Substitutions in a minibinder against a Ruminococcus Tdi1 domain protein

The target was the T6SS immunity protein Tdi1 domain-containing protein from Ruminococcus.

Target sequence: MNTVALQDFQSYTKVNDNVINKFKNKIPENLLKIWQNYGLGTFMNGYIKVINPDDYQSIDDYQSIIDNTYFPYKDAVPIFVTAFGGIITLESGEYISIMYLRYGKCELMLKDFDFFLKRLADKSFLNEFFSLNQYYKAVNEHGNLLYIECFGYMLLLALGGDEDTDNLKKFQILEHIALINSYFLILM

Starting minibinder sequence: MSKEEIKEILDEIIEELKDELVEANEYLIENEDDPDSEEVKATKAERKALRKAIQALRKLRNKI

Backbone model:
Amino acid sequence: MNTVALQDFQSYTKVNDNVINKFKNKIPENLLKIWQNYGLGTFMNGYIKVINPDDYQSIDDYQSIIDNTYFPYKDAVPIFVTAFGGIITLESGEYISIMYLRYGKCELMLKDFDFFLKRLADKSFLNEFFSLNQYYKAVNEHGNLLYIECFGYMLLLALGGDEDTDNLKKFQILEHIALINSYFLILM
Amino acid sequence: MSKEEIKEILDEIIEELKDELVEANEYLIENEDDPDSEEVKATKAERKALRKAIQALRKLRNKI
Repeated sequence: MNTVALQDFQSYTKVNDNVINKFKNKIPENLLKIWQNYGLGTFMNGYIKVINPDDYQSIDDYQSIIDNTYFPYKDAVPIFVTAFGGIITLESGEYISIMYLRYGKCELMLKDFDFFLKRLADKSFLNEFFSLNQYYKAVNEHGNLLYIECFGYMLLLALGGDEDTDNLKKFQILEHIALINSYFLILM
Repeated sequence: MSKEEIKEILDEIIEELKDELVEANEYLIENEDDPDSEEVKATKAERKALRKAIQALRKLRNKI
């Protein structure tokens, strides 16, 4: 499997055999090959992270923060995380969705994992679904992210925070996602 | 009709709507340079309606 998006892959750690065995029949062959050949890590200049689905909460746990216009099936698998803590999910082994936790929204992007990988080289696709200009500005102002980090808003957008790089900081991904989720579960 | 048969029908409809949603996304990607066209505006409205319909059908399916 060769794609332009994976050319700058930076490995962080390998995927344990127990995780591979658990998910090998639930994910597309080419995602399994990414796990086996590259492991956990980053690509697209650090914008997309390959993650272990077992490190993330059940998809149902995000229901309270996502508006009711679209939401993945409960059996969806989180496969990637973006530099802003967005969760890219795989539904039924075919459909690729993105949960923009910072916006409280989820969007179905396309069907077929291999086609998704090809679209990561398509500027029009990236403009439609990713905030790359905002990301590059954030990197220029705050520096590169470590694998475990994302950019998050110090004052959450749901609390009235401005969508400005001055309101961005580096956070540990899982802690920031838990903060967003806890806000909606506790303060609703 | 059994609950299982109803669920199967709902799953087929949801899959068809998801495929239509993906097609709408592809159209919008291919036409990003013409954002004010009536066809682009209509496709955005269709996408919004498809998202709502899919979610409503999933909620119905979950109650069965």

All structures and changes in binding were predicted by computer, and none was measured in the lab.

The first mutant introduced N25D and E26F into the starting design, which served as the template, and predicted affinity decreased sharply. In the binder's first helix, Asn25 had hydrogen-bonded to the backbone of target Leu108 and Met109 and rested against Phe129, while binder Glu26 had contacted target Phe115 and formed a salt bridge with Arg119. The mutant could not be placed reliably on the target. Aspartate lacks the amide hydrogen-bond donor of asparagine and phenylalanine cannot form a salt bridge, so either substitution could have been responsible.

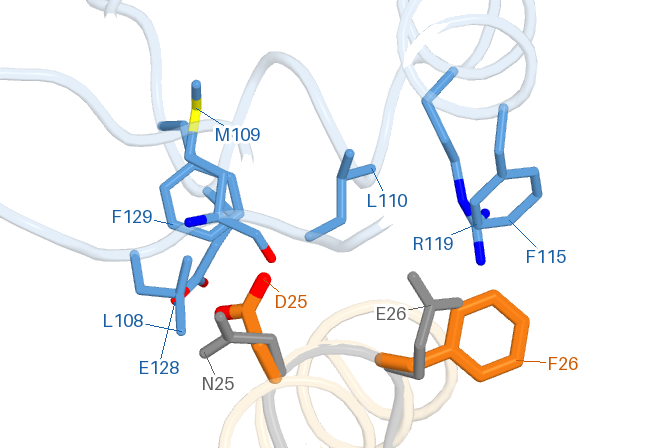
N25D and E26F overlaid on the template's pose, with old side chains in gray, new ones in orange and target residues, including Leu108, Met109, Phe115 and Arg119, in blue. In every panel, a dashed line is a polar contact in that particular model; the text goes by what most predictions agree on, which may be fewer bonds.

Combining V22D with R51H was computed to be strongly unfavorable. Binder Val22 had nestled against target Leu108, Leu110 and Lys111, and Arg51, in the binder's second helix, had paired with target Glu107. No dependable binding arrangement emerged. Burying a carboxylate among leucines was probably costly, although replacing arginine with a shorter, mostly neutral histidine may also have contributed.

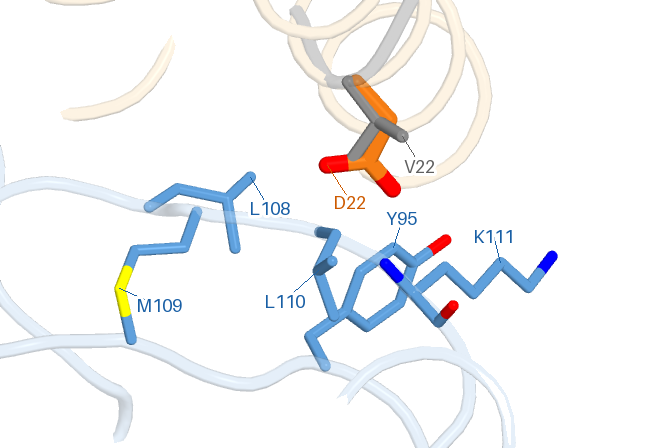
V22D overlaid on the template's pose, near target Leu108, Leu110 and Lys111.

K59H left predicted affinity essentially unchanged. Lysine and histidine alike only grazed target Asn68 from the binder's second helix, which suggested that this position contributed little.

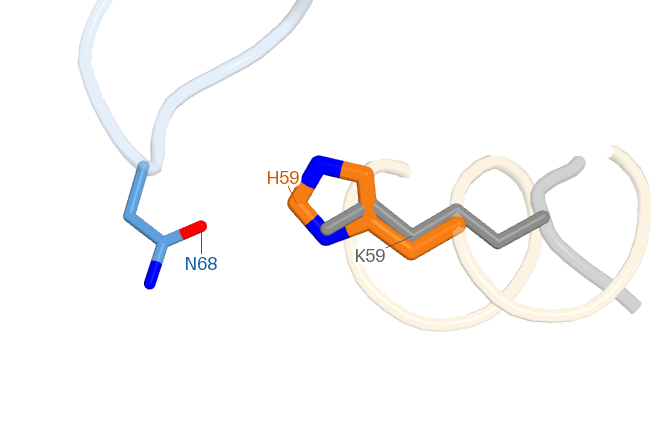
K59H beside target Asn68.

With D19N, predicted affinity decreased. Asp19, in the binder's first helix, had formed a hydrogen bond with target Tyr95 and a salt bridge with Lys111. Asparagine hydrogen-bonded to both but carried no charge, and binder Gln55 also lost its bond to the backbone of target Phe71. Because the two side chains are similar in size, the result pointed to a preference for negative charge beside Lys111.

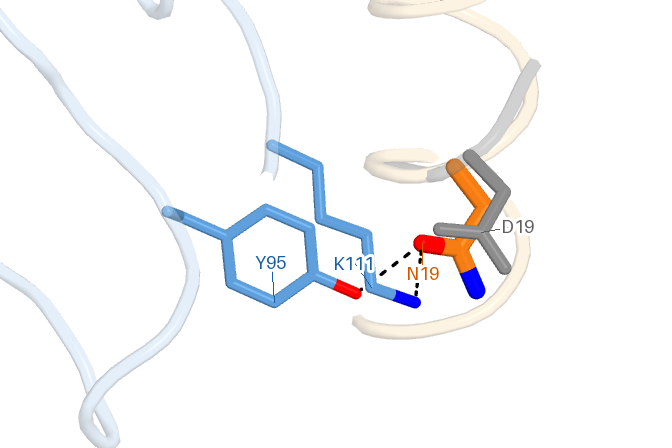
D19N with target Tyr95 and Lys111.

The double mutant I29V and K41I was computed to be about neutral. Near the end of the binder's first helix, Val29 retained the isoleucine's contacts with target Ser124, Phe125 and Glu128. Binder position 41, in the second helix, made no lasting contact with the target as either residue.

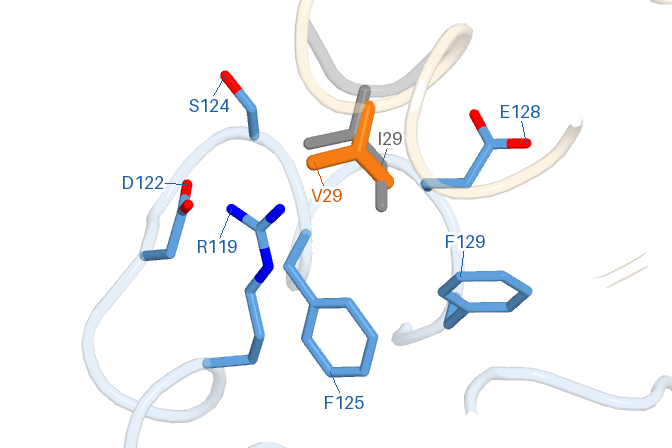
I29V from the mutant with K41I, near target Ser124, Phe125 and Glu128.

I29V alone was computed to be unfavorable. Valine again touched target Ser124, Phe125 and Glu128, and binder Glu30 gained a salt bridge with target Arg119. The smaller side chain may have packed less fully, but the contacts explained neither the decrease nor its absence when K41I was present.

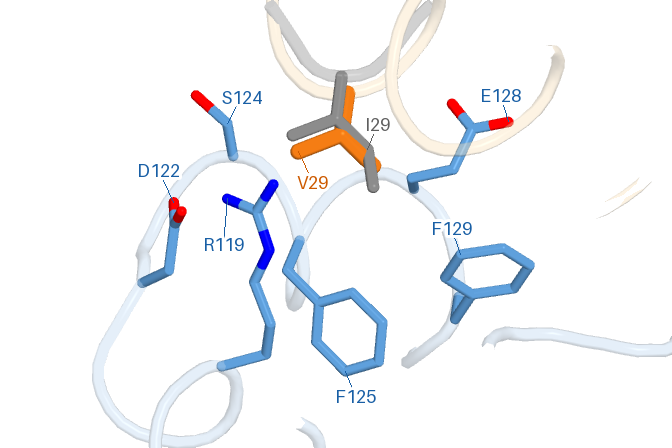
I29V alone, near target Ser124, Phe125 and Glu128.

I14V had no appreciable effect on predicted affinity. Ile14, in the binder's first helix, had only brushed target Tyr73, so little was apparently given up when valine made no consistent contact.

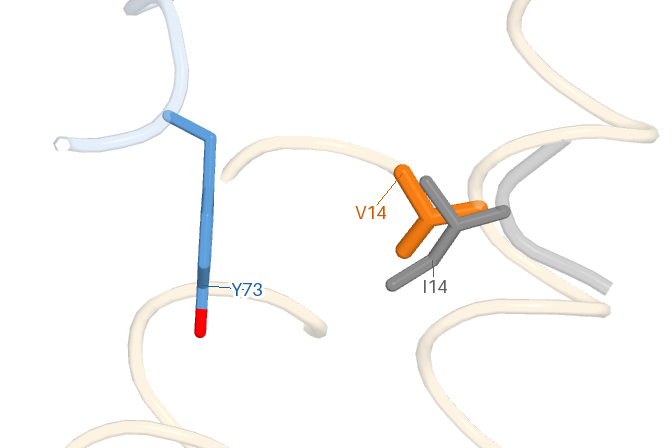
I14V beside target Tyr73.

V22R produced a large decrease in predicted affinity. The mutant had no reliable placement on the target, so its contacts could not be read. A long, charged side chain presumably fitted poorly where the binder's compact valine had met target Leu108 and Leu110, and it may also have been repelled by target Lys111.

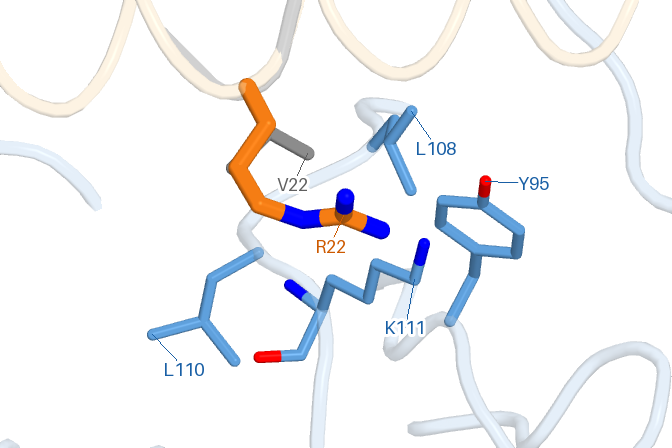
V22R overlaid on the template's pose, near target Leu108, Leu110 and Lys111.

For I29T, predicted affinity decreased. Binder Thr29 stayed against target Ser124 and Phe125 but no longer contacted Glu128. Elsewhere, binder Asn25 left target Phe129 and binder Gln55 lost its bond to the target Phe71 backbone, although binder Glu30 gained a salt bridge with target Arg119. Together with the single valine mutant, this suggested that the site preferred the nonpolar bulk of isoleucine, though the pairing with K41I had shown no such cost.

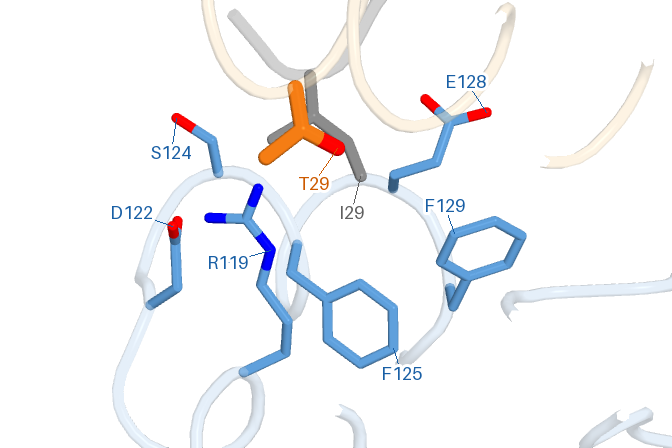
I29T with target Ser124, Phe125, Glu128 and Phe129.

Pairing I29V with R51Q left predicted affinity near that of the template. Binder Val29 kept the same partners as isoleucine, and binder Gln51 replaced the salt bridge to target Glu107 with a hydrogen bond. Binder Asn25 and Gln55 lost their bonds to the backbone of target Met109 and Phe71, respectively. A positive charge at position 51 thus appeared dispensable here, but the contacts did not reveal why the pair fared better than I29V alone.

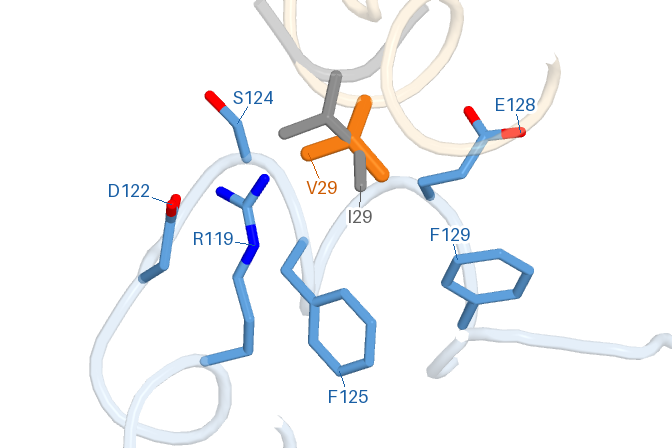
I29V from the mutant with R51Q, near target Ser124, Phe125 and Glu128.

E15Q with R47K was computed to be roughly neutral. Glu15, in the binder's first helix, had lain against target Tyr95 and close to the like charge of Glu94. Glutamine removed that charge, kept the packing and added a backbone hydrogen bond with Tyr95. In the binder's second helix, Lys47 preserved the arginine's salt bridge to target Glu128 and also reached Glu107. These seemingly useful contacts brought no net predicted gain.

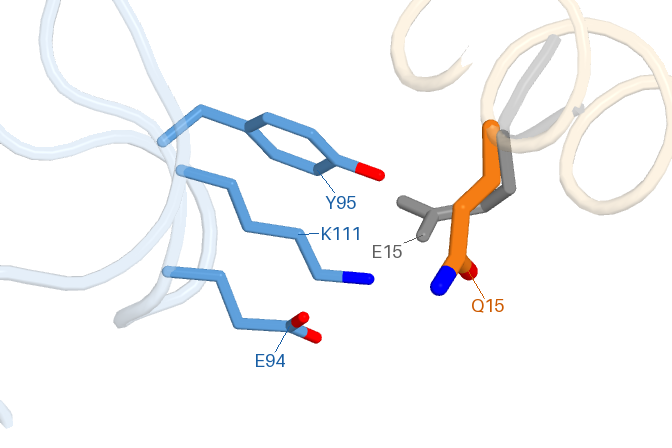
E15Q with target Glu94, Tyr95 and Lys111.

When E15V was combined with V22E, predicted affinity decreased steeply. No trustworthy complex was obtained. Valine removed the binder's acid near target Glu94, while glutamate placed a new one beside target Leu108 and Leu110. The latter was the likelier cause, given the other mutants with a charge at binder position 22, but the two substitutions were not separated.

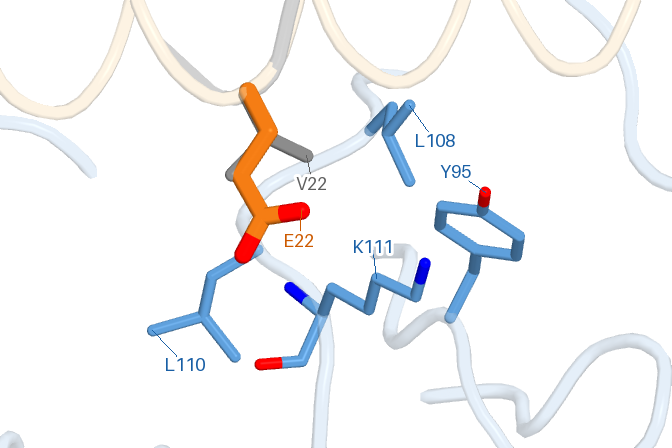
V22E overlaid on the template's pose, near target Leu108, Leu110 and Lys111.

The combination of E15K and E26N was computed to be favorable. Binder Lys15 formed a salt bridge with target Glu94, where glutamate had faced a like charge, and hydrogen-bonded to Tyr95, although it lay near the target's positive Lys111. Binder Asn26 gave up the contact with target Phe115 and held Arg119 by a hydrogen bond, while binder Glu30 took over the salt bridge. Binder Asn25 lost its contact with target Phe129, and binder Gln55 its bond to the target Phe71 backbone. The charge reversal was a plausible source of the gain, but neither substitution was tested alone. Both were carried forward in the new template.

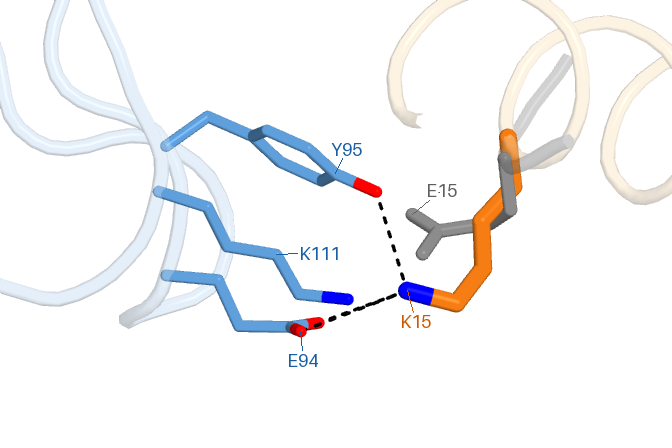
E15K with target Glu94, Tyr95 and Lys111.

On this template, N26Q decreased predicted affinity. Whereas binder Asn26 had hydrogen-bonded to target Arg119, glutamine made only glancing contact with Phe115 and Arg119, and the salt bridge from binder Glu30 disappeared. The additional methylene group may have displaced the amide and disturbed the arrangement around the arginine.

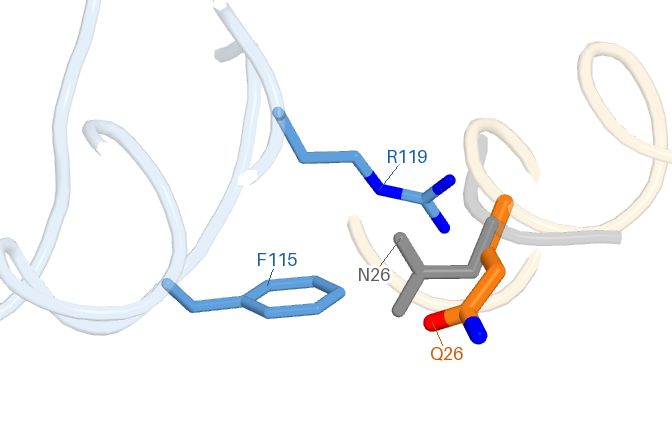
N26Q with target Phe115 and Arg119.

With K18M, predicted affinity increased. Lys18, in the binder's first helix, had lain across target Tyr70, Tyr95 and Leu108 while forming a salt bridge with Glu91. Methionine lost the salt bridge but kept the packing and extended it to target Phe71. Binder Asp11 and Ile14 also settled against Phe71, while binder Arg58 left that residue and hydrogen-bonded to the backbone of target Thr69. A flexible, nonpolar side chain probably suited this aromatic patch well enough to outweigh the lost charge pair. K18M was added to the template.

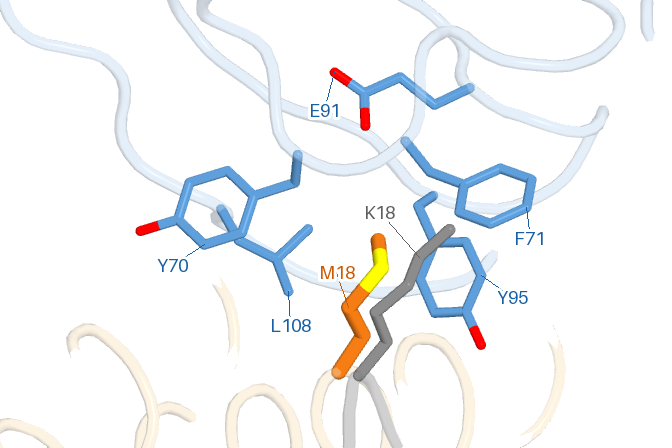
K18M with target Tyr70, Phe71, Glu91, Tyr95 and Leu108.

V22Y was computed to be highly unfavorable. Binder Tyr22 still touched target Leu110 and Lys111, but reached Phe115 in place of Leu108. Binder Asp11, Ile14 and Met18 all lost contact with target Phe71. A hydrogen bond from binder Asn26 to target Arg119 and new contacts from binder Arg58 and Asn62 to target Pro72 and Phe71, respectively, did not compensate. The ring was probably too large for the valine's site and may have shifted the first helix.

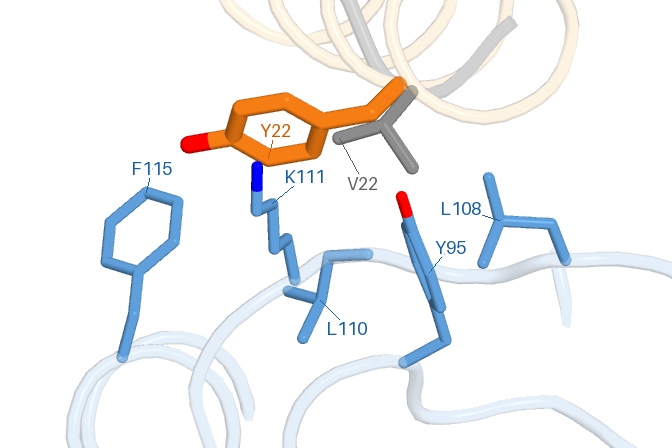
V22Y with target Leu108, Leu110, Lys111 and Phe115.

The best design therefore carried E15K, K18M and E26N. Its predicted affinity was far higher than that of the starting design, and its interface was modelled with confidence.

Final sequence: MSKEEIKEILDEIIKELMDELVEANNYLIENEDDPDSEEVKATKAERKALRKAIQALRKLRNKI

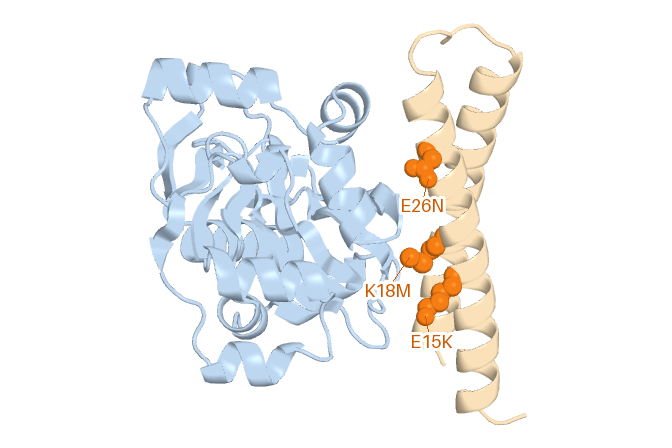
The whole final complex, with the target in pale blue, the binder in pale orange and the side chains changed by E15K, K18M and E26N as orange spheres.

Overall, the predictions favored a nonpolar core on the binder's first helix, with Met18, Leu21 and Val22 covering target Tyr70, Phe71, Tyr95, Leu108 and Leu110. Binder position 22 appeared to need a small hydrophobic side chain, since every mutant with a charged or aromatic residue there had far lower predicted affinity. Methionine was preferred to lysine at binder position 18, and among single substitutions isoleucine was preferred to valine or threonine at position 29, against target Ser124 and Phe125.

Around this core, the predictions favored an acid at binder position 19 facing target Lys111, and binder Lys15 together with Asn26. The basis of that pair's benefit remained uncertain, because in the final complex Lys15 contacted target Phe71, Ser92 and Tyr95 rather than Glu94, and target Arg119 was held by binder Glu30. Binder Asn25 bonded to the target backbone and seemed worth keeping, although it was never changed alone. The binder's second helix supplied Arg47 and Arg51 opposite target Glu128 and Glu107, where lysine and glutamine, respectively, were tolerated in double mutants, and set Ile54 and Arg58 against target Tyr70. The predictions argued against charge or bulk at binder position 22, neutralizing Asp19, shrinking Ile29 on its own, lengthening Asn26 to glutamine, and combining N25D with E26F.